Editing a nanobody against a Nocardia YbaB/EbfC protein

The target, a YbaB/EbfC family nucleoid-associated protein from Nocardia: MVSSMDELQEQVRRQLYRFQDLSDQMAAVRGRETSEDGAVTVEVDGNGALQDLRFSSAVSRMTPAEFERAVVGTSAAAARRAFERRAEIVNRFNEETAG

The starting nanobody, numbered sequentially rather than by an antibody scheme: QVQLVESGGGLVQAGGSLRLSCAVSGRTFSDLAIGWFRQAPGKEREFVAGIIIRLRFTYVADSAKGRFTISRDNAKNSVYLQMDSLKPEDTALYYCAANDLTEDSVKLFKGPYDYWGQGTQVTVSS

Here is the predicted structure of the unmutated complex.
């Protein structure tokens, strides 16, 4: 039984906050990986979109094909880590709800 | 010392197009990363697009993705920013900038960069 309008409004606010908190956690997800040789480091968001790319002078000694493989591989690894993090967040949220 | 000279700015109506050029001298062109940045009055300078010349790696910022294209012409030691579907919010002073990738330091693709041009004004009217 809902005991008052104020209690109902507070229940709605708590649910909105819980959903907003999930949304904030999802928006903050990042995946970051460094290539095996250390030449490039890639950071992506929870959708796999590039947020940061760092490289050392080692890239000046790479062929275009080597660089492409390093960036593609490192980006894919960073995206996998970001997707794993998203999955963990969703799983915790669902477990809390299921109780 | 790297010298960067921008050109191609101007006044254009919304929905129109402009092509900015960045002519580079003073260093081996193929050893450079070149970035385009823009700054509107009262706002912070922001990264627009970049290219690593020798490696053919390009990236366009989300605000310009699908509308702007960055390219190079090795014969002219030049980098171009093709700007299509222009909007009033694209109005800004556009700079090209360079990093020398042979220098022994960590570089960030989105900046900051060590060498800068004087800028070229782009004004988009409604």
């Amino acid at each position: 039984m809902v005991s008052s309008m104020d209690e109902l409004q507070e229940q709605v606010r708590r649910q909105l906050y819980r959903f907003q908190d999930l949304s904030d956690q999802m928006a903050a997800v990042r995946g970051r990986e460094t290539s095996e040789d250390g030449a490039v480091t890639v950071e992506v968001d929870g959708n796999g979109a590039l947020q940061d790319l760092r490289f050392s002078s080692a890239v000046s000694r790479m062929t275009p094909a080597e660089f492409e493989r390093a960036v593609v591989g490192t980006s894919a690894a960073a995206a996998r880590r970001a997707f794993e993090r998203r999955a963990e967040i969703v799983n915790r949220f669902n477990e809390e709800t299921a109780g | 010392q790297v010298q960067l000279v921008e050109s191609g700015g101007g006044l254009v109506q919304a929905g129109g197009s402009l092509r900015l050029s960045c002519a580079v001298s003073g260093r081996t062109f193929s050893d450079l990363a070149i970035g385009w940045f823009r700054q509107a009055p009262g706002k912070e300078r922001e990264f627009v697009a970049g290219i690593i010349i020798r490696l053919r790696f390009t990236y366009v910022a989300d605000s310009a993705k699908g509308r702007f294209t960055i390219s190079r012409d090795n014969a002219k030691n030049s980098v171009y920013l093709q700007m299509d579907s222009l909007k009033p919010e694209d109005t800004a002073l556009y700079y090209c900038a360079a990093n020398d990738l042979t220098e022994d330091s960590v570089k960030l693709f989105k900046g900051p960069y060590d060498y800068w041009g004087q800028g070229t004004q782009v004004t988009v009217s409604s």

Every structure and effect here came from comparing computed models, not from measurements.

Candidate 1. Relative to the starting nanobody, L55T with K110H made the predicted interaction weaker. The binder's Leu55, in CDR2, had rested against target Pro64 and Phe67, while Lys110 in CDR3 only grazed target Leu50 and Gln51. The variant could not be placed reliably, but threonine may have been too short and polar for that greasy patch. The starting design remained the parent sequence, the best so far and the base for further edits.

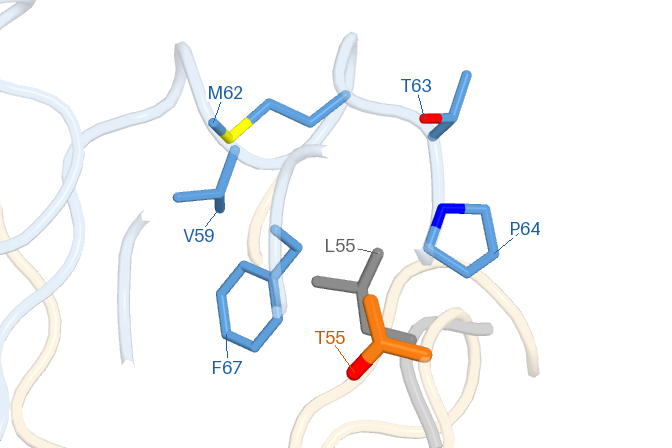
L55T near target Pro64 and Phe67, with the old side chain in gray, the new one in orange and target residues in blue. Each close-up shows one of several predicted models, with close polar atoms joined by dashes; some don't hold up in repeat predictions, and the text doesn't count them.

Candidate 2. The L55H, T102S and V106I variant looked like a better binder than the parent sequence in the prediction. His55 kept the contact with target Phe67, traded Pro64 for Met62 and hydrogen-bonded to the target's Val59 backbone. Histidine can offer a flat packing face and a polar nitrogen together, which plausibly suited this spot. In CDR3, Ile106 settled against target Arg54 and Ser56, where valine had made little contact, and Ser102 stayed peripheral. All three edits were carried forward, their shares of the gain unknown.

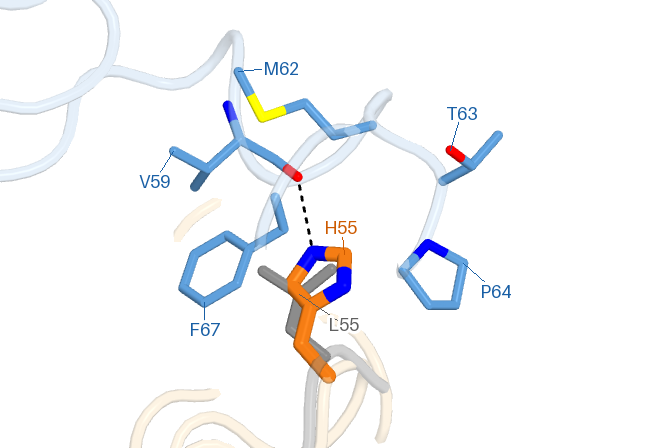
L55H with target Val59, Met62, Pro64 and Phe67.

Candidate 3. Y59D with I106V seemed to disfavor formation of the modeled complex. The binder's Tyr59, in CDR2, had covered target Leu50, which the short, charged aspartate hardly reached. Val106 still met target Arg54 but lost Ser56. Both edits removed nonpolar surface, a likely reason for the decline, and neither was kept.

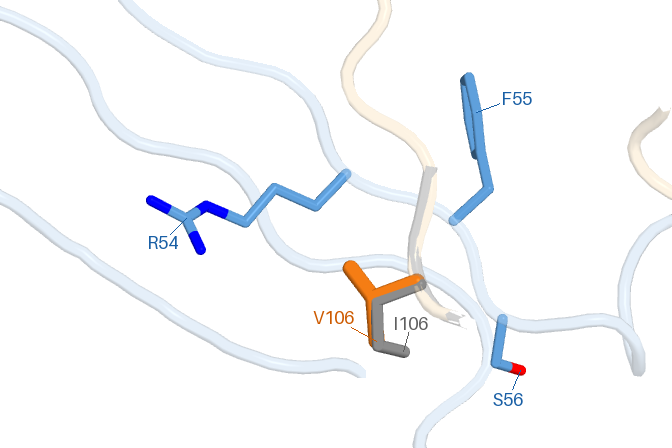
I106V beside target Arg54, Phe55 and Ser56.

Candidate 4. What H55L and F57R did to predicted binding was weaken it greatly, leaving no trustworthy pose. The binder's Phe57, in CDR2, had sat against target Leu53, Phe67 and Val71, a hydrophobic cluster with little to offer a charge. Leucine at 55 could not make histidine's hydrogen bond, but the starting design had tolerated it, so arginine was the likelier culprit. The parent sequence stood.

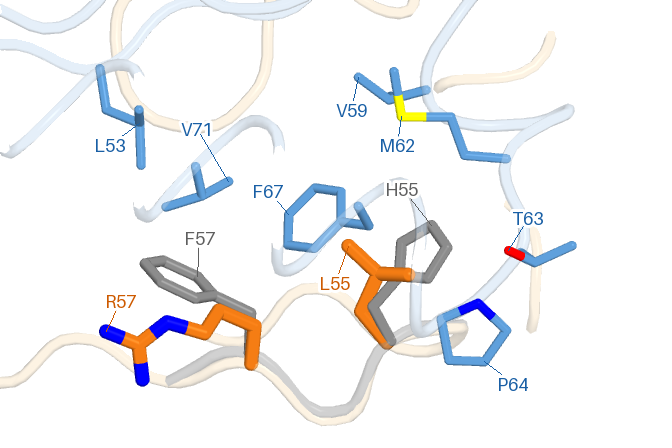
H55L and F57R, laid onto the earlier design's pose, with target Leu53, Val59, Phe67 and Val71.

Candidate 5. Modeled next were I52T, I106P and F109Y, which appeared to impair binding severely. No dependable pose emerged. In the parent sequence, Ile52 of CDR2 leaned on target Phe55, and Phe109 of CDR3 packed against target Leu53 and Phe55 while pairing with the Leu53 backbone. Threonine and tyrosine would bring hydroxyls to this oily surface, and proline would constrain the loop where Ile106 met target Arg54 and Ser56. Any could have hurt, and all were dropped.

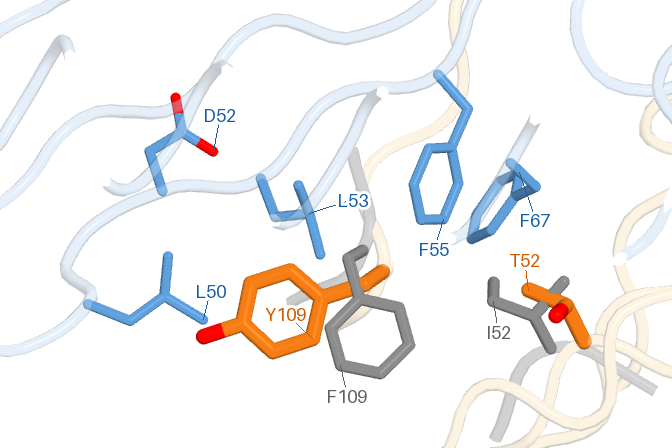
F109Y and I52T near target Leu53, Phe55 and Phe67.

Candidate 6. Relative to the parent sequence, I52V with S105I made the predicted interaction weaker. Val52 kept target Phe55 and added Phe67, and Ile105 in CDR3 reached target Arg54, whereas serine had only skimmed the surface. However, the binder's Ile106 lost its packing despite gaining a backbone bond, its Arg54 lost a hydrogen bond to target Ser60, and its Lys107 came close to the like-charged target Arg54. These shifts may have outweighed the gains, and the edits were set aside.

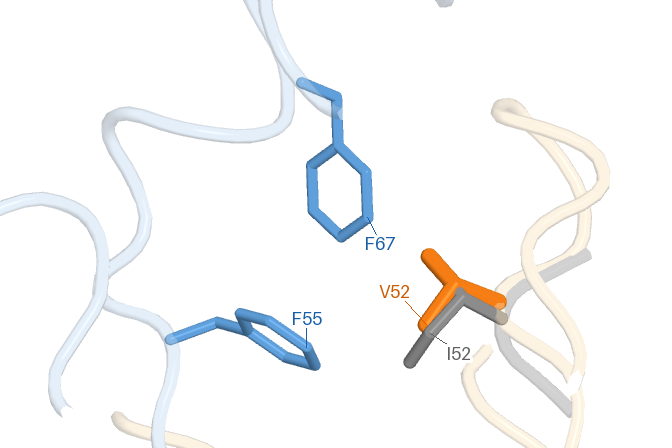
I52V beside target Phe55 and Phe67.

Candidate 7. The F29L and H55N variant looked like a far worse binder in the prediction, with no credible pose, and was discarded. Asparagine can hydrogen-bond, but lacks the ring that His55 had laid against target Met62 and Phe67. The binder's Phe29, in CDR1, had no consistent target contact, though replacing it might have altered loop shape.

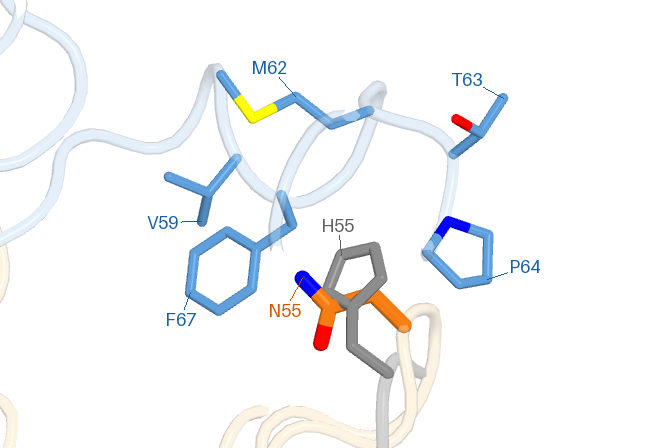
H55N near target Val59, Met62 and Phe67.

Candidate 8. Y59W with F109T seemed to strongly disfavor formation of the modeled complex. Trp59, although larger than tyrosine, did not hold the contact with target Leu50. Thr109 preserved the backbone bond and packing with target Leu53 but lost Phe55, which the binder's Phe57 now touched. Ile106 also slipped off target Ser56. Thinner hydrophobic coverage probably mattered, and the parent sequence stayed unchanged.

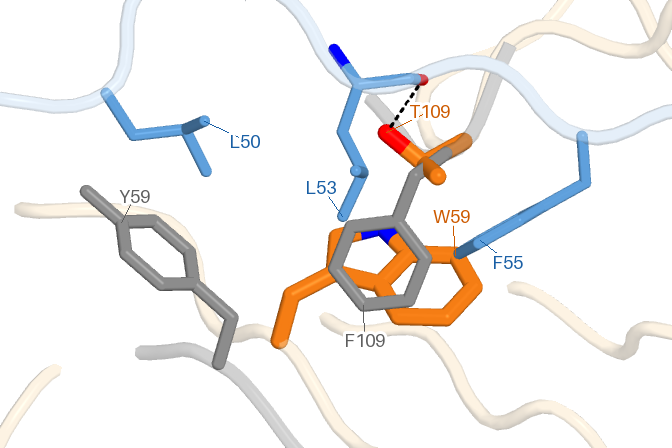
F109T and Y59W with target Leu50, Leu53 and Phe55.

Candidate 9. What I52V, K107Y and L108W did to predicted binding was weaken it. Val52 still met target Phe55, and Tyr107 kept lysine's backbone bond to that residue. In CDR3, Leu108 had packed only against target Arg54, while Trp108 also spread over Arg32, Asp52 and Leu53. The binder's Tyr59 and Lys110 gained hydrogen bonds too. The contacts did not explain the loss, and no edit was retained.

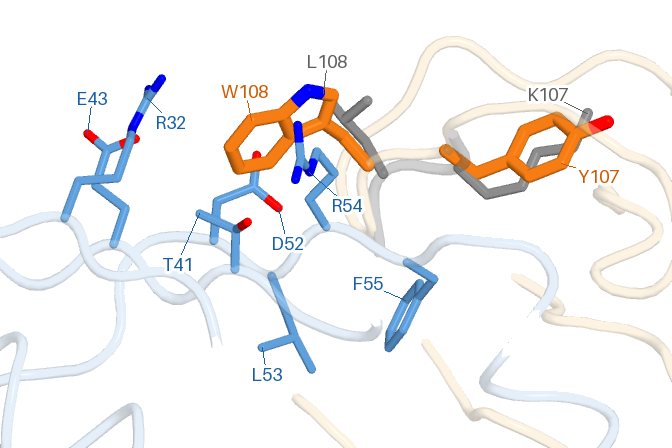
L108W and K107Y with target Arg32, Asp52, Leu53, Arg54 and Phe55.

Candidate 10. The edits modeled here were F57V, I106L and K107I, and they appeared to impair binding badly, yielding no reliable pose. Valine was probably too small to span target Leu53, Phe67 and Val71 as Phe57 had. The other edits reshaped the CDR3 stretch where Ile106 met target Arg54 and Ser56 and Lys107 paired with the target's Phe55 backbone, so the cause remained uncertain. All were rejected.

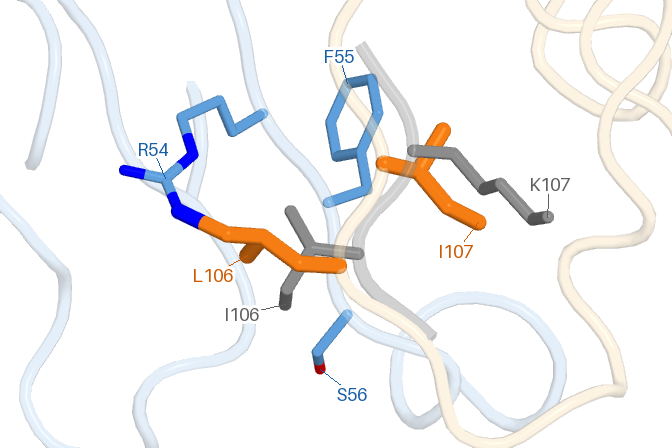
I106L and K107I along target Arg54, Phe55 and Ser56.

Candidate 11. Relative to the parent sequence, E103Y with P112D made the predicted interaction stronger. Both lay in CDR3: position 103 only brushed target Ser57 before and after, and 112 had no steady contact. The changes came elsewhere. The binder's Asp104 gained a backbone bond with target Ser57, Ser105 packed against target Ser56, and Phe57 reached target Phe55. Ile106 lost its former packing, and Lys107 its backbone bond. Removing proline may have let the loop reseat, though neither edit was tested alone. Both joined the parent sequence.

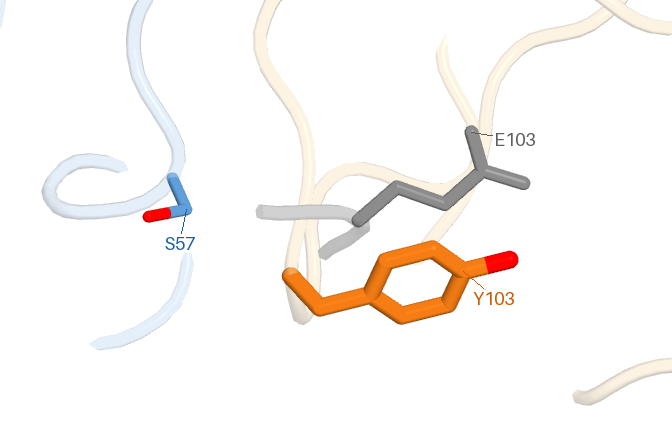
E103Y beside target Ser57.

Candidate 12. The K107S and F109L variant looked like a better binder than the updated parent sequence in the prediction. Lys107 had been lying against target Arg54, placing positive side chains together, whereas Ser107 hydrogen-bonded to target Asp52 and Arg54. Leu109 touched only target Leu50, where phenylalanine had covered Leu50 through Leu53. The binder's Phe57 also picked up target Val71, and Lys110 met target Asp52. Better polar matching plausibly outweighed the smaller footprint, and both edits were adopted.

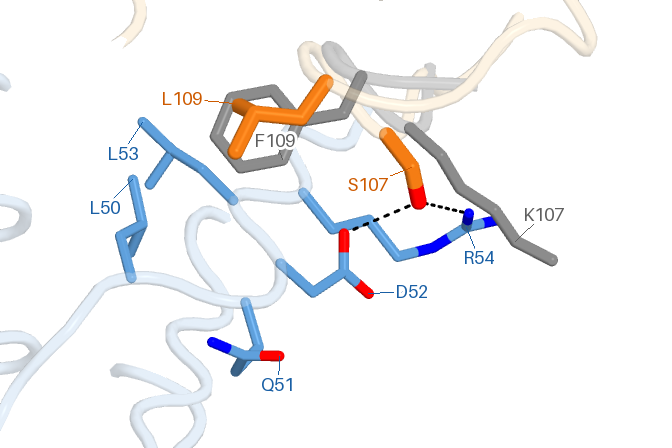
F109L and K107S along the target from Leu50 to Arg54.

Candidate 13. I52Y, D104W and S107V together seemed to heavily disfavor formation of the modeled complex. Tyr52 left target Phe55 for Val59 and Phe67. Trp104 lost aspartate's backbone bond with target Ser57, and Val107, lacking a hydroxyl, gave up the bonds to target Asp52 and Arg54. The binder's Leu101, Leu108 and Lys110 also lost contacts, suggesting a broad disturbance of CDR3. None of the edits went forward.

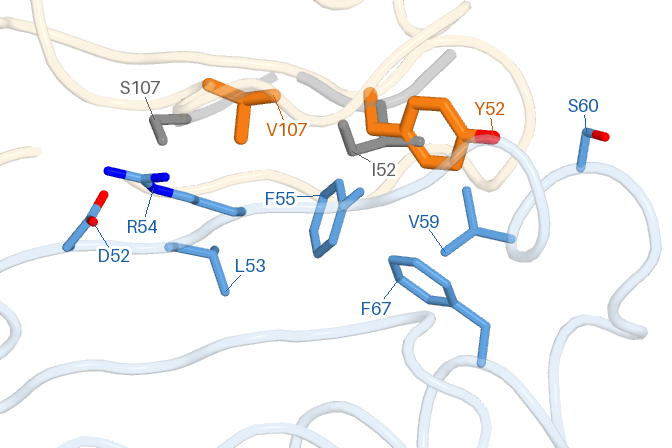
S107V and I52Y with target Asp52, Arg54, Phe55, Val59 and Phe67.

Candidate 14. What D31E, Y103I and L109W did to predicted binding was weaken it. Positions 31, in CDR1, and 103 stayed at the fringe, near target Ser60 and Ser57 respectively. Trp109 extended leucine's contact from target Leu50 through Leu53 and bonded to the Gln51 backbone. Yet the binder's Leu101 and Asp104 lost backbone bonds, and Ile106 stopped packing against target Phe55. A gain at one end of the loop may have unseated the other, and the parent sequence was retained.

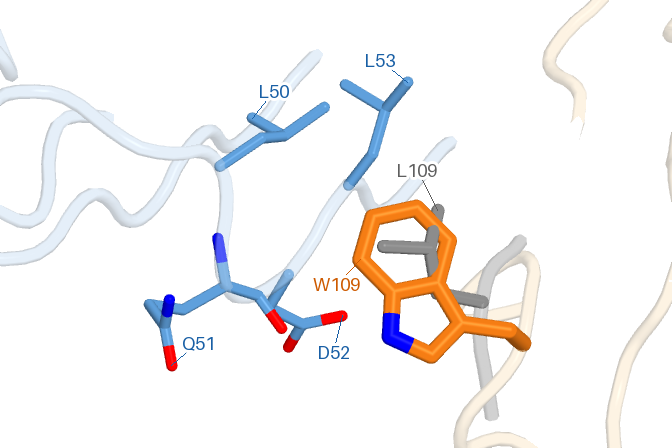
L109W against target Leu50, Gln51, Asp52 and Leu53.

Candidate 15. Modeled in this case were S105R and I106T, which appeared to impair binding. Ser105 had hydrogen-bonded to target Arg54, whereas Arg105 put a like charge beside it. Thr106 kept the backbone bond to target Phe55 but lost isoleucine's packing there. The binder's Leu101 gained contact with target Phe55, while Asp104 lost its bond to target Ser57. Repulsion and lost packing were both plausible causes, and the edits were not kept.

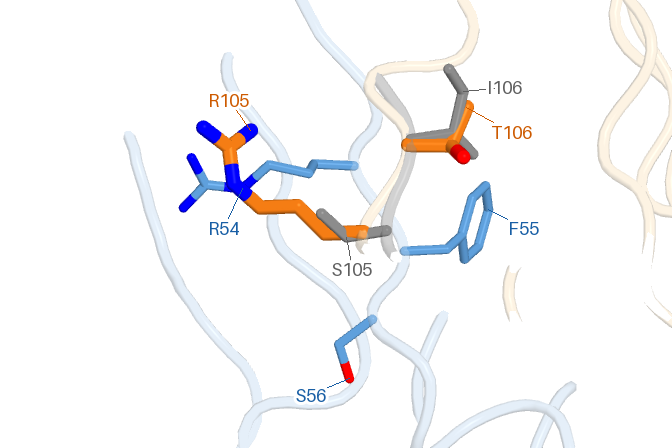
S105R and I106T beside target Arg54, Phe55 and Ser56.

Candidate 16. Relative to the parent sequence, R54G, F57P and L101E made the predicted interaction much weaker, with no convincing pose. Glycine removed the CDR2 arginine that had rested on target Ser60. Proline took away the ring that met target Leu53, Phe55, Phe67 and Val71, and glutamate put a charge where Leu101 had packed against target Val59. Each could have contributed, and all were abandoned.

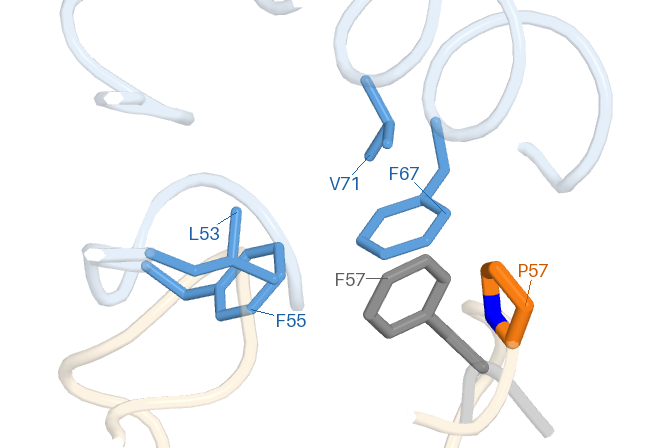
F57P, laid onto the earlier design's pose, with target Leu53, Phe55, Phe67 and Val71.

The best design overall was candidate 12, carrying L55H, T102S, E103Y, V106I, K107S, F109L and P112D. It was predicted to bind far better than the start, with a confidently modeled interface.

Its sequence: QVQLVESGGGLVQAGGSLRLSCAVSGRTFSDLAIGWFRQAPGKEREFVAGIIIRHRFTYVADSAKGRFTISRDNAKNSVYLQMDSLKPEDTALYYCAANDLSYDSISLLKGDYDYWGQGTQVTVSS

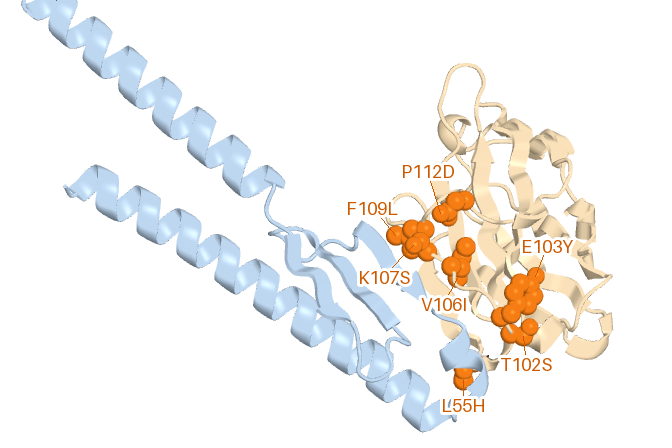
The whole final complex, with the target in pale blue, the binder in pale orange and side chains that differ from the start as orange spheres.

On this target, the predictions favored hydrophobic coverage of the strand residues Leu53 and Phe55 and the helix residues Phe67 and Val71. The binder's Phe57 spanned that cluster, supported at target Phe55 by Ile52, Ile106 and Leu108. His55 combined packing with a bond to the target's Val59 backbone, while Tyr59 and Leu109 covered target Leu50. Along the target's strand and adjoining residues, the models favored backbone hydrogen bonds from binder positions 101, 104, 106 and 108, with small hydroxyl side chains at 105 and 107 facing target Arg54 and, for 107, Asp52.

Because edits always came in groups, the preferences at single positions were inferences. The predictions argued against losing the ring at binder position 57, placing small polar residues at 55, or bringing positive charge near target Arg54. They also discouraged bulk for its own sake: tryptophans at 108 and 109 added contacts, yet both appeared in variants predicted to bind less well.